Ranking variants of a minibinder against a Burkholderia peptidase C51 protein

The target is a peptidase C51 domain-containing protein from Burkholderia.

Target sequence: MAACRHRAPPVARGADGARADLAEARAGVSFFTNPSRKTEYGLTSIARMDQRIVPARGEPHAGGGHPAWMRVALAEQGVRRCGRGESNPRIVEYNGCTNLVGYDDKVSWCSSFVNWCFSRVGIAATGSALARSWLEWGRALSEPAYGCVAVLMRDRPTSWKGHVGFYLRHDDERVYLFGGNQRGAVREYAYVRSRLLSYRWPDERGLS

Starting binder sequence: MDEEAKKMFEKMKKFLMEELKGNPELKKEAEELEKKGFPEEEFDELLKKLTEKQAELLVAMYEYYEKMQ

Backbone model:
């Protein structure tokens, strides 16, 4: 029986996820397009992000702190889905924060991970395993901040597929997220910026 | 065939059908979608009509269906 690793992988360089972006084009990340939700996605957000390199607000620096949920998220680095026939109980725990309670590590769990991180710090989250549930959560940011929730499309703006993670930084071509189910693990990973749909931040109630 | 995925597919299907029992038209639509093999356009259209919980279950059901292929 294959052993399931819980330990973090070796430290990756900051751009490690760029090569794996195409490999993450799996049908494991899901989202739901709902016309009644009023979070109309437009290309305006994507266009503004492509204009120039902008340091993330709230990036870690000497003497700076992380949002409480980011300390939770980073402590999970290296949690990874098991091979066939096994399921990582930590990932099953993440799913318990959604309507997929008790489900294995073979379904998409990026949204489960984000929900779990917020639950650990007492911030109300979406409660949904769907990445695009975050499009109506909290408040939209016009510019990203370190630790905000970044919502990505997978292939089309209207497709149900998507991805979600915590924003770290970006450059002209890529956005770097820390999240779950990034190549099957909790880790940093980079995505093409044109996939970005929205940056989200907890409502004031969640920031106390 | 992945027997574990098949078990989870049937589990998701059971939960989804229970969630839809109060809406026979949506239940029928979900059954037809599966019978057709989850064509993308019809999948997207059905998702627009579902509650969040129903949508989560349908998507999970589909993810396991893909693993069975």
């Amino acid at each position: 029986m294959a052993a399931c690793r819980h330990r973090a992988p070796p430290v990756a360089r900051g751009a490690d996820g760029a090569r794996a972006d195409l490999a993450e084009a799996r049908a494991g990340v899901s989202f739901f397009t709902n016309p009644s939700r009023k979070t109309e996605y437009g290309l305006t957000s994507i266009a503004r992000m492509d204009q120039r390199i902008v340091p993330a607000r709230g990036e870690p620096h000497a003497g700076g702190g992380h949002p409480a949920w980011m300390r939770v998220a980073l402590a999970e680095q290296g949690v990874r889905r098991c091979g066939r026939g096994e399921s990582n109980p930590r990932i099953v725990e993440y799913n318990g924060c959604t309507n997929l309670v008790g489900y294995d590590d073979k379904v998409s769990w990026c949204s489960s991970f984000v929900n779990w991180c917020f639950s650990r710090v007492g911030i109300a989250a979406t409660g949904s395993a769907l990445a695009r549930s975050w499009l109506e959560w909290g408040r939209a940011l016009s510019e990203p901040a370190y630790g905000c929730v970044a919502v990505l499309m997978r292939d089309r703006p209207t497709s149900w597929k998507g991805h979600v993670g915590f924003y770290l930084r970006h450059d002209d071509e890529r956005v770097y997220l820390f999240g779950g189910n990034q190549r099957g693990a909790v880790r940093e990973y980079a995505y093409v910026r044109s996939r970005l749909l929205s940056y989200r931040w907890p409502d004031e109630r969640g920031l106390s | 065939m992945d027997e574990e995925a098949k078990k989870m597919f049937e589990k998701m299907k059971k939960f989804l059908m229970e969630e839809l029992k109060g809406n026979p038209e949506l239940k029928k639509e979900a059954e037809e979608l599966e019978k057709k093999g989850f064509p993308e356009e019809e999948f997207d259209e059905l998702l627009k009509k579902l509650t969040e919980k129903q949508a989560e279950l349908l998507v999970a059901m589909y993810e396991y269906y893909e693993k069975m292929q």

Every structure and binding outcome here is predicted by computation, and none is measured.

Candidate 1 combines L57I, E63L and Y64K in the binder's fourth helix. In the starting design, the first baseline, Leu57 grazes target Leu100 and Tyr103, Glu63 hydrogen bonds to target Ser108, and Tyr64 to target Asp104. What follows when all three change?

Result: The modelled interface deteriorates sharply, and the binder cannot be placed reliably. Leucine cannot make the side-chain hydrogen bonds of Glu63, which may contribute, but the three effects cannot be separated.

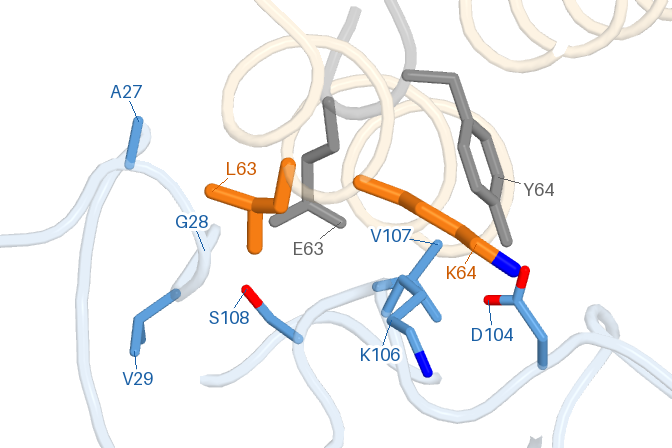
Y64K and E63L overlaid on the baseline pose, with old side chains gray, new ones orange, and target residues, including Asp104, Val107 and Ser108, blue. Here and below, any dashes link polar atoms that lie close in one sampled model; only those that persist from model to model count as bonds in the text.

Candidate 2 makes only E63F. Binder Glu63 rests against target Val107 and hydrogen bonds to both the backbone and side chain of target Ser108. How does an aromatic ring fare here?

Result: Predicted affinity decreases steeply, with no dependable binding position. Phenylalanine is bulky and has no polar side-chain atoms, so the likely lesson is that target Ser108 needs a hydrogen-bonding partner.

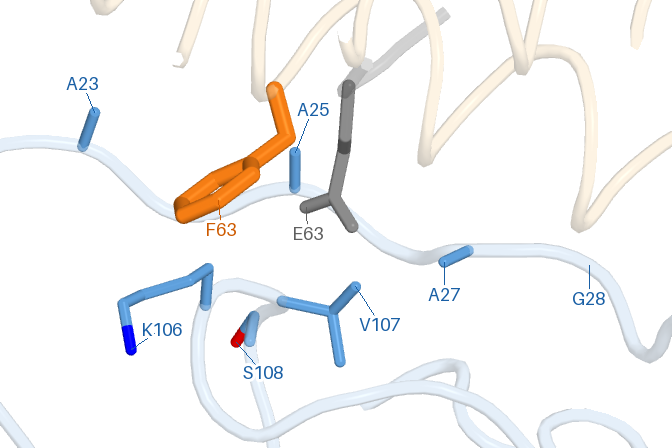
E63F with nearby target residues, including Ala27, Lys106, Val107 and Ser108.

Candidate 3 carries Y62R. Tyr62, also in the binder's fourth helix, lies against target Trp160. What does arginine do in its place?

Result: This candidate comes out far behind in the prediction, and its placement is uncertain. A flexible, charged side chain is probably a poor substitute for contact between two aromatic rings.

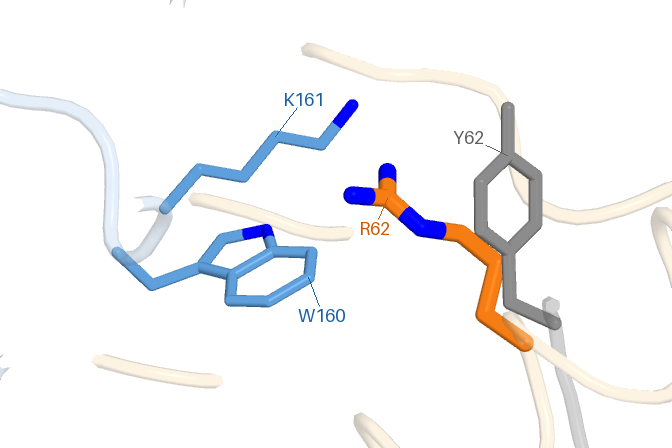
Y62R beside target Trp160 and Lys161.

Candidate 4 brings together K48I, V59F and Y64G. Lys48, in the binder's third helix, touches target Pro35. In the fourth, Val59 sits against target Leu130 and Trp160, and Tyr64 against target Asp104 and Val107. How does the complex respond?

Result: The set is predicted to destabilize the complex severely, and no trustworthy arrangement emerges. Phenylalanine may crowd the space that valine fills, and glycine may loosen the helix, though no single replacement can be blamed.

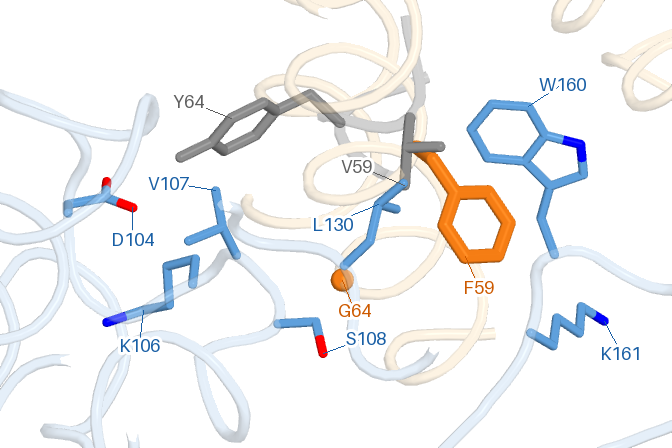
V59F and Y64G with target residues including Asp104, Val107, Leu130 and Trp160.

Candidate 5 introduces A60D. The methyl group of binder Ala60, midway along the fourth helix, meets target Leu100. What is the effect of an acidic side chain?

Result: The replacement is predicted to weaken binding greatly, leaving the binder without a clear docking position. Aspartate would presumably have to shed water beside a nonpolar side chain, with nothing to compensate its charge.

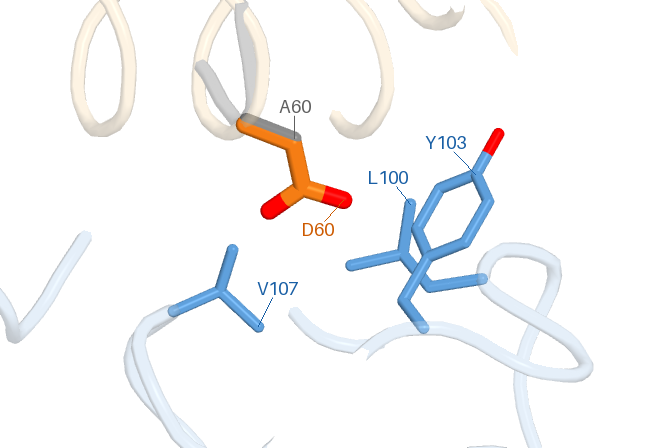
A60D superimposed on the baseline pose, with target Leu100, Tyr103 and Val107.

Candidate 6 alters the binder's first helix with M12K. Met12 leans on target Tyr103. How does lysine, similar in length but charged, compare?

Result: Predicted affinity decreases by a wide margin, and the model settles on no reliable complex. The contact with target Tyr103 seems to favor a nonpolar partner, although the charge could also disturb the binder's own fold.

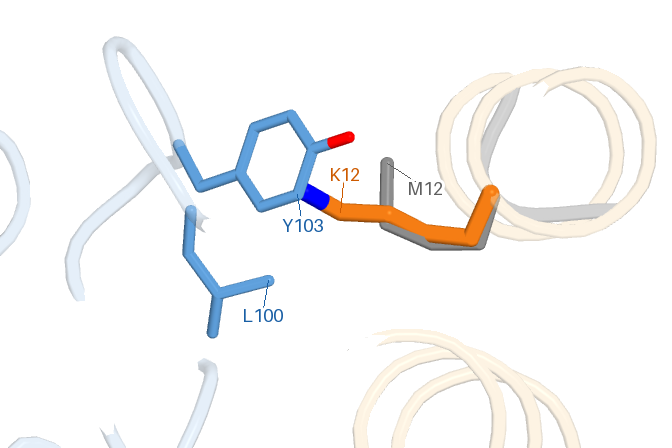
M12K laid over the baseline pose, near target Leu100 and Tyr103.

Candidate 7 makes E56D in the fourth helix. Binder Glu56 hydrogen bonds to target Asn99 and the backbone of target Ala129, and touches target Ser128 and Leu130. What happens when the acid is one carbon shorter?

Result: The modelled interface improves, and E56D joins the baseline. Asp56 keeps hydrogen bonds to the target's Asn99 side chain and Ala129 backbone, gives up its Asn99 backbone bond and Leu130 contact, and gains a bond to target Ser128 as binder Glu52 loses one. The shorter, less flexible side chain probably fits more neatly between these target loops.

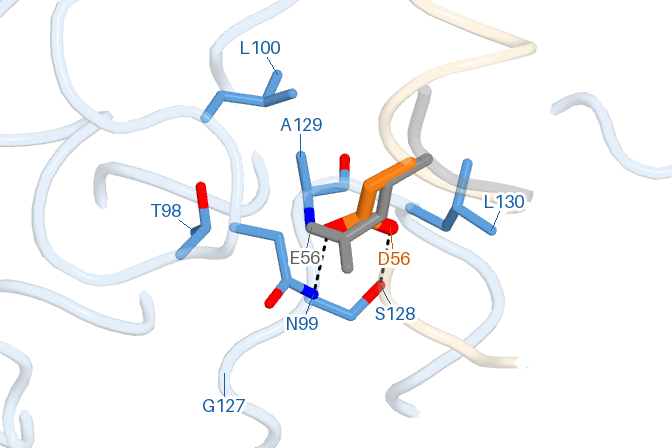
E56D among target residues including Asn99, Ser128, Ala129 and Leu130.

Candidate 8 combines E40L, D56S and A60T. Glu40, in the binder's third helix, forms a salt bridge with target Arg156 but lies near the like charge of target Asp155. Binder Asp56 bonds to target Asn99, Ser128 and Ala129, while binder Ala60 touches target Leu100 and Tyr103. Where does this combination rank?

Result: It comes out far behind in the prediction, too uncertain in position for contacts to be read. Removal of the salt bridge, serine's short reach and threonine's extra bulk are all possible causes.

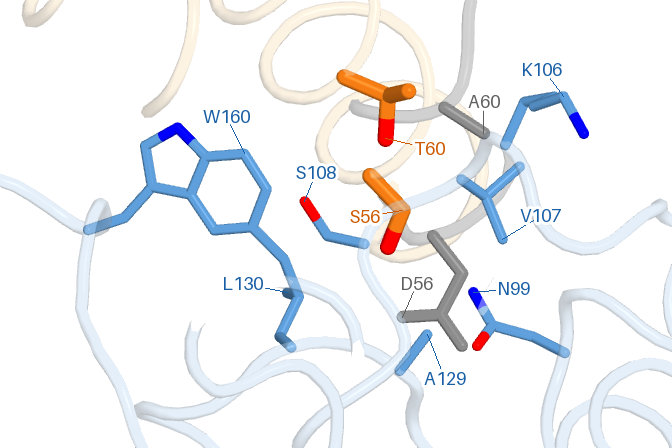
D56S and A60T with target residues including Asn99, Val107, Ala129 and Leu130.

Candidate 9 carries M1Y. Met1 sits at the very start of the binder and makes no consistent contact with the target. What does tyrosine do here?

Result: Predicted affinity decreases sharply. Tyr1 makes no lasting target contact either, and binder Tyr64 merely shifts its packing from target Lys106 to Asp104. The contacts do not explain so large a drop.

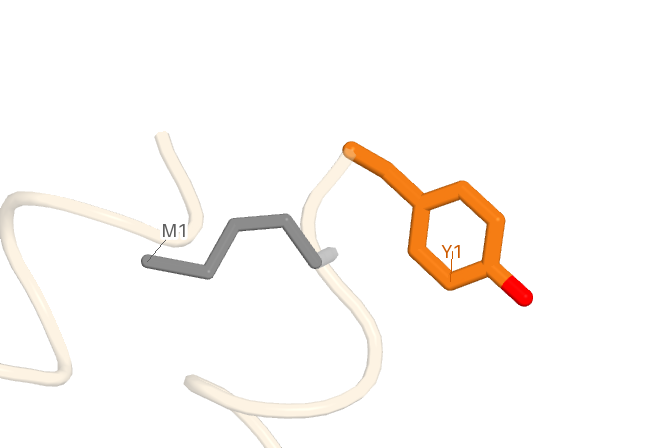
M1Y with the old binder overlaid on the new pose and no target residue near enough to draw.

Candidate 10 groups M12E, E52D and Y62Q. On the binder, Met12 meets target Tyr103, Glu52 at the start of the fourth helix meets target Ser128, and Tyr62 meets target Trp160. What comes of changing these separate contacts together?

Result: The modelled interface deteriorates badly, with no credible bound arrangement. Placing polar side chains against two aromatic target residues is a plausible cause, in line with candidates 3 and 6. The part played by E52D is unknown.

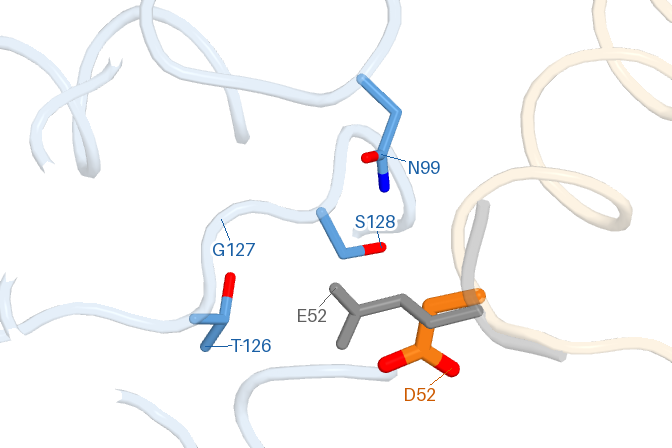
E52D overlaid on the baseline pose, with target Asn99, Thr126, Gly127 and Ser128.

Candidate 11 makes E52Q alone. Binder Glu52 rests on target Ser128, one helical turn from binder Asp56. What happens when it keeps its size and loses its charge?

Result: The replacement is predicted to strengthen binding, so the baseline now holds E52Q and E56D. Gln52 still lies against target Ser128, and binder Tyr64 adds packing against target Asp104. A neutral amide may be easier to bury here, and may spare binder Asp56 some repulsion.

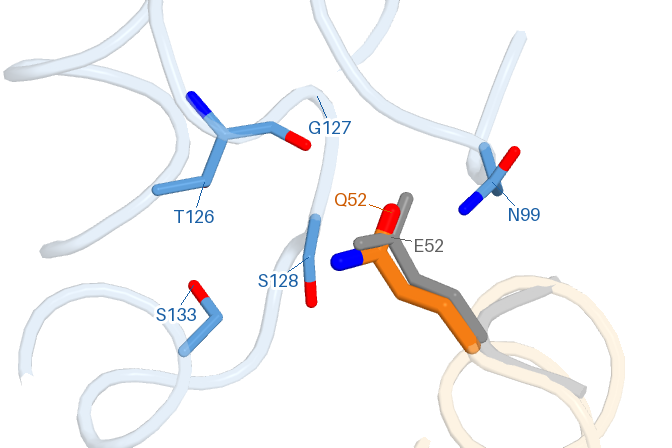
E52Q next to target residues including Thr126, Gly127 and Ser128.

Candidate 12 introduces Y64F. Binder Tyr64 hydrogen bonds to target Asp104 and lies against both it and target Lys106. How much does the hydroxyl group matter?

Result: Predicted affinity is about the same, and the baseline keeps tyrosine. Phe64 only brushes target Lys106. Binder Glu63 loses its bond to the target's Ser108 backbone but gains contact with target Trp160. The hydroxyl's hydrogen bond appears dispensable, at least while the ring remains.

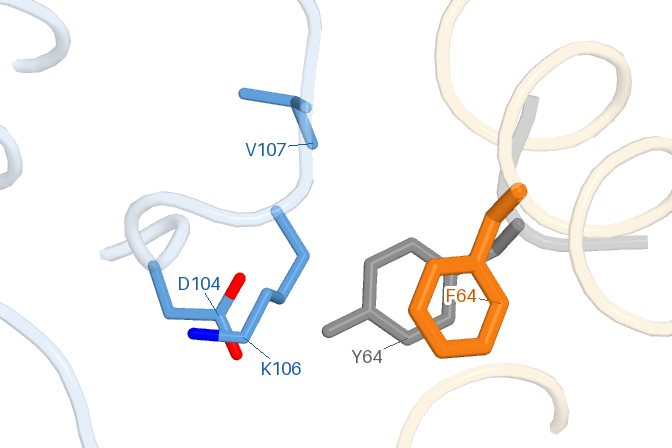
Y64F facing target Asp104, Lys106 and Val107.

Candidate 13 spreads M12A, F43L and K67Q over the binder's first, third and fourth helices. Met12 touches target Tyr103, Phe43 touches target Trp160, and Lys67 lies along target Lys106 and bonds to its backbone. How do three smaller side chains fare?

Result: Together they are predicted to stabilize the complex, and all three enter the baseline. Ala12 and Leu43 keep the same partners, and Gln67 keeps the backbone bond. Binder Met8 and Lys11 now reach target Tyr103 in place of binder Phe15, and binder Asp44 gains a hydrogen bond to the backbone of target Trp160. Smaller residues may let the helices settle closer, and glutamine may ease repulsion from target Lys106, but the credit belongs to the set.

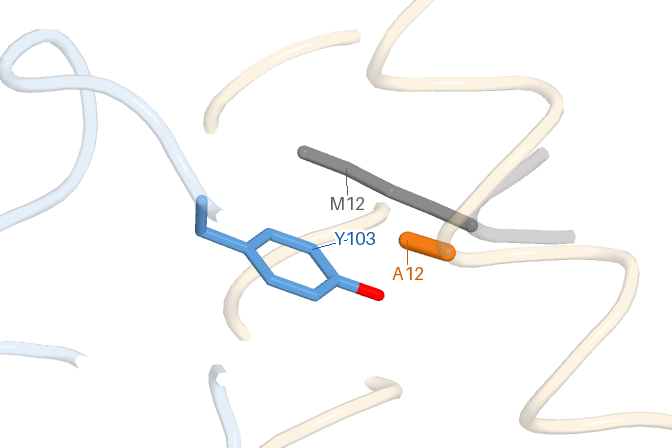
M12A and target Tyr103, with the old binder superimposed on the new pose.

Candidate 14 carries L43I. Binder Leu43 sits against target Trp160. Does moving the side chain's branch point make a difference?

Result: The two come out about level in the prediction, so Leu43 stays. Ile43 also contacts target Trp160, and new contacts elsewhere, such as binder Phe15 with target Tyr103, bring no clear advantage. This position seems to accept more than one hydrophobic shape.

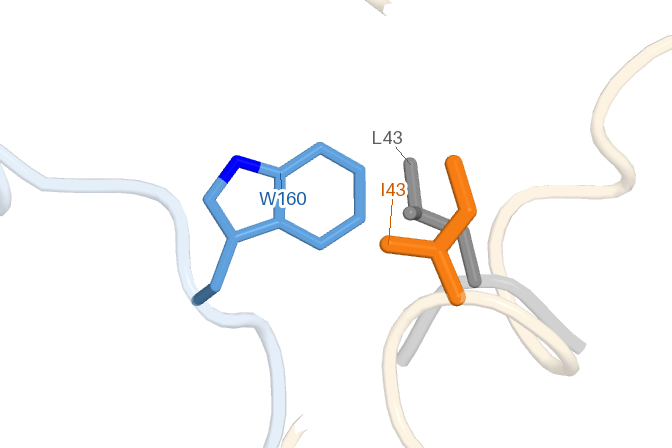
L43I alongside target Trp160.

Candidate 15 makes K53E. Lys53, early in the binder's fourth helix, touches target Asn99. What does reversing its charge do?

Result: The modelled interface is essentially unchanged, and the baseline retains lysine. Glu53 touches the same neutral target residue, which suggests that this contact depends little on charge.

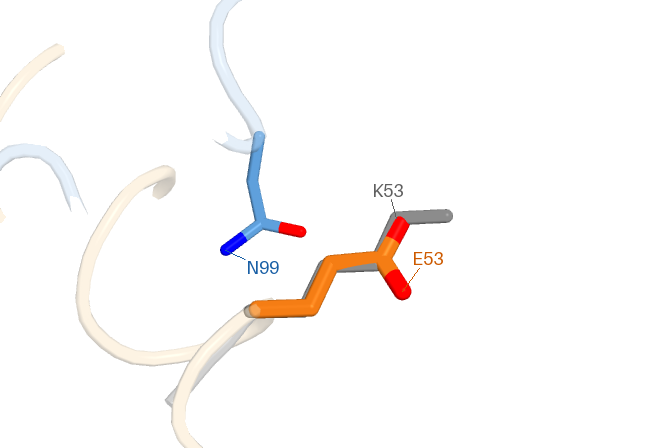
K53E beside target Asn99.

Candidate 16 combines T51N, E63Q and E66Q. Binder Thr51, in a loop, and Glu66, in the fourth helix, have no regular target partner, whereas Glu63 hydrogen bonds to target Ser108. How do amides serve at these positions?

Result: Predicted binding holds roughly steady, and none of the three is carried forward. Gln63 bonds to both the backbone and side chain of target Ser108, while Asn51 and Gln66 make no persistent contact. Set beside candidate 2, this suggests that hydrogen bonding matters more than charge at position 63.

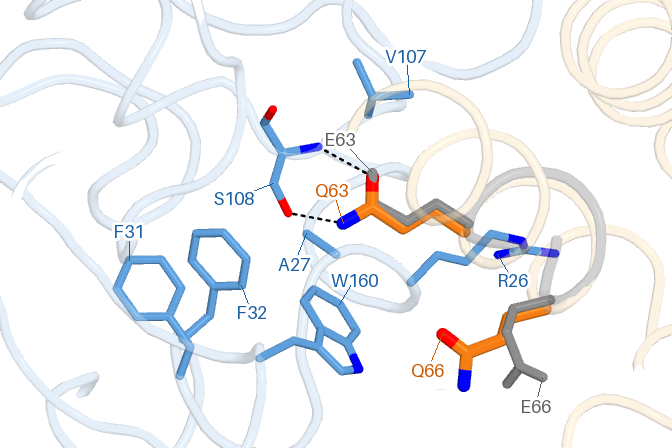
E63Q and E66Q with target residues including Phe32, Val107, Ser108 and Trp160.

Candidate 17 introduces D56A. Binder Asp56 hydrogen bonds to target Asn99, Ser128 and Ala129, and touches target Leu100. What happens when only a methyl group remains?

Result: Predicted affinity decreases, and Asp56 stays. Ala56 contacts target Leu100 and Leu130, while binder Gln52 trades its bond to target Thr126 for bonds to target Asn99 and Ser128. This rearrangement probably makes up for only part of the aspartate's network.

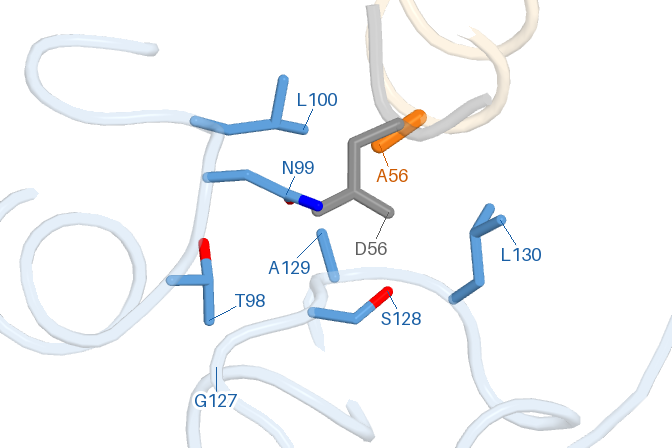
D56A among target residues including Asn99, Leu100, Ser128 and Leu130.

Candidate 18 joins K11V, D56L and E63Q. Lys11, in the binder's first helix, bonds to the backbone of target Val101 and touches target Tyr103. Binder Asp56 bonds to target Asn99, Ser128 and Ala129, and binder Glu63 to target Ser108. How does this set compare with the baseline?

Result: It is predicted to weaken binding drastically, and no convincing placement is found. Since E63Q is tolerated in candidate 16, suspicion falls on the bulky, nonpolar Leu56 in a polar site, although K11V may contribute.

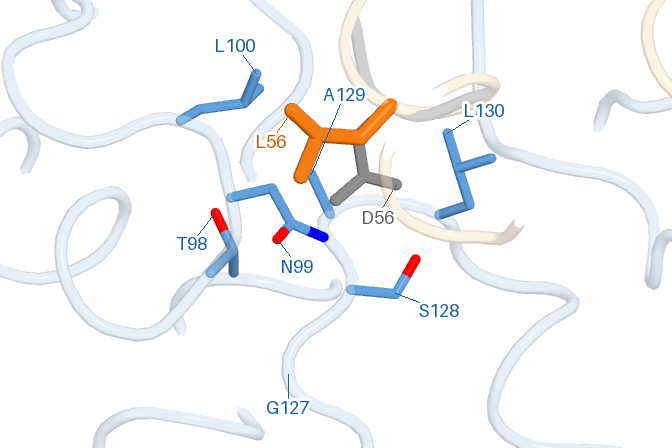
D56L laid over the baseline pose, with target residues including Asn99, Ser128 and Ala129.

The best design overall is candidate 13, which carries M12A, F43L, E52Q, E56D and K67Q. It comes out far ahead of the start in the prediction, and its interface is modelled with confidence.

Final binder sequence: MDEEAKKMFEKAKKFLMEELKGNPELKKEAEELEKKGFPEEELDELLKKLTQKQADLLVAMYEYYEQMQ

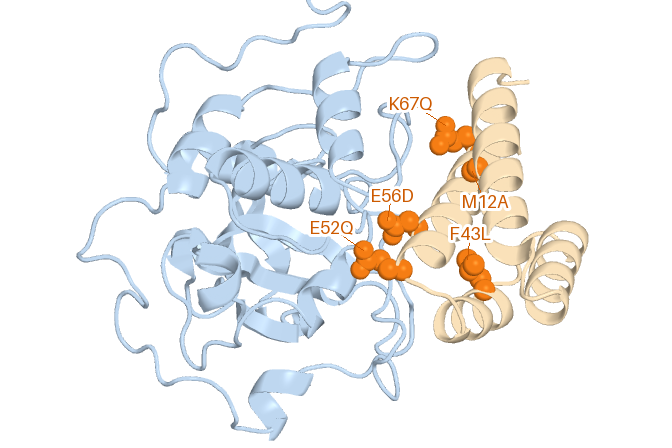
The whole final complex, with the target pale blue, the binder pale orange, and side chains that differ from the start as orange spheres.

Against this target, the predictions favor a binder whose fourth helix supplies well-placed hydrogen bonds to the target's loops. Aspartate is the preferred residue at binder position 56, linking target Asn99, Ser128 and Ala129, with neutral glutamine nearby at 52. Position 63 calls for glutamate or glutamine to pair with target Ser108.

Around these polar anchors, the predictions favor compact nonpolar residues and a few rings. The binder's Ala60 and Ala12 cover the target's Leu100 and Tyr103 patch, while its Leu43, Leu47, Val59 and Tyr62 gather around target Trp160. Binder Glu40 and Asp44 add salt bridges to target Arg156, though neither is tested alone. There is latitude for isoleucine at 43, glutamate at 53 and phenylalanine at 64.

The changes to avoid, according to the predictions, are charged residues at binder positions 12, 60 and 62, nonpolar residues at 56 and 63, and, for reasons the contacts do not reveal, tyrosine at position 1.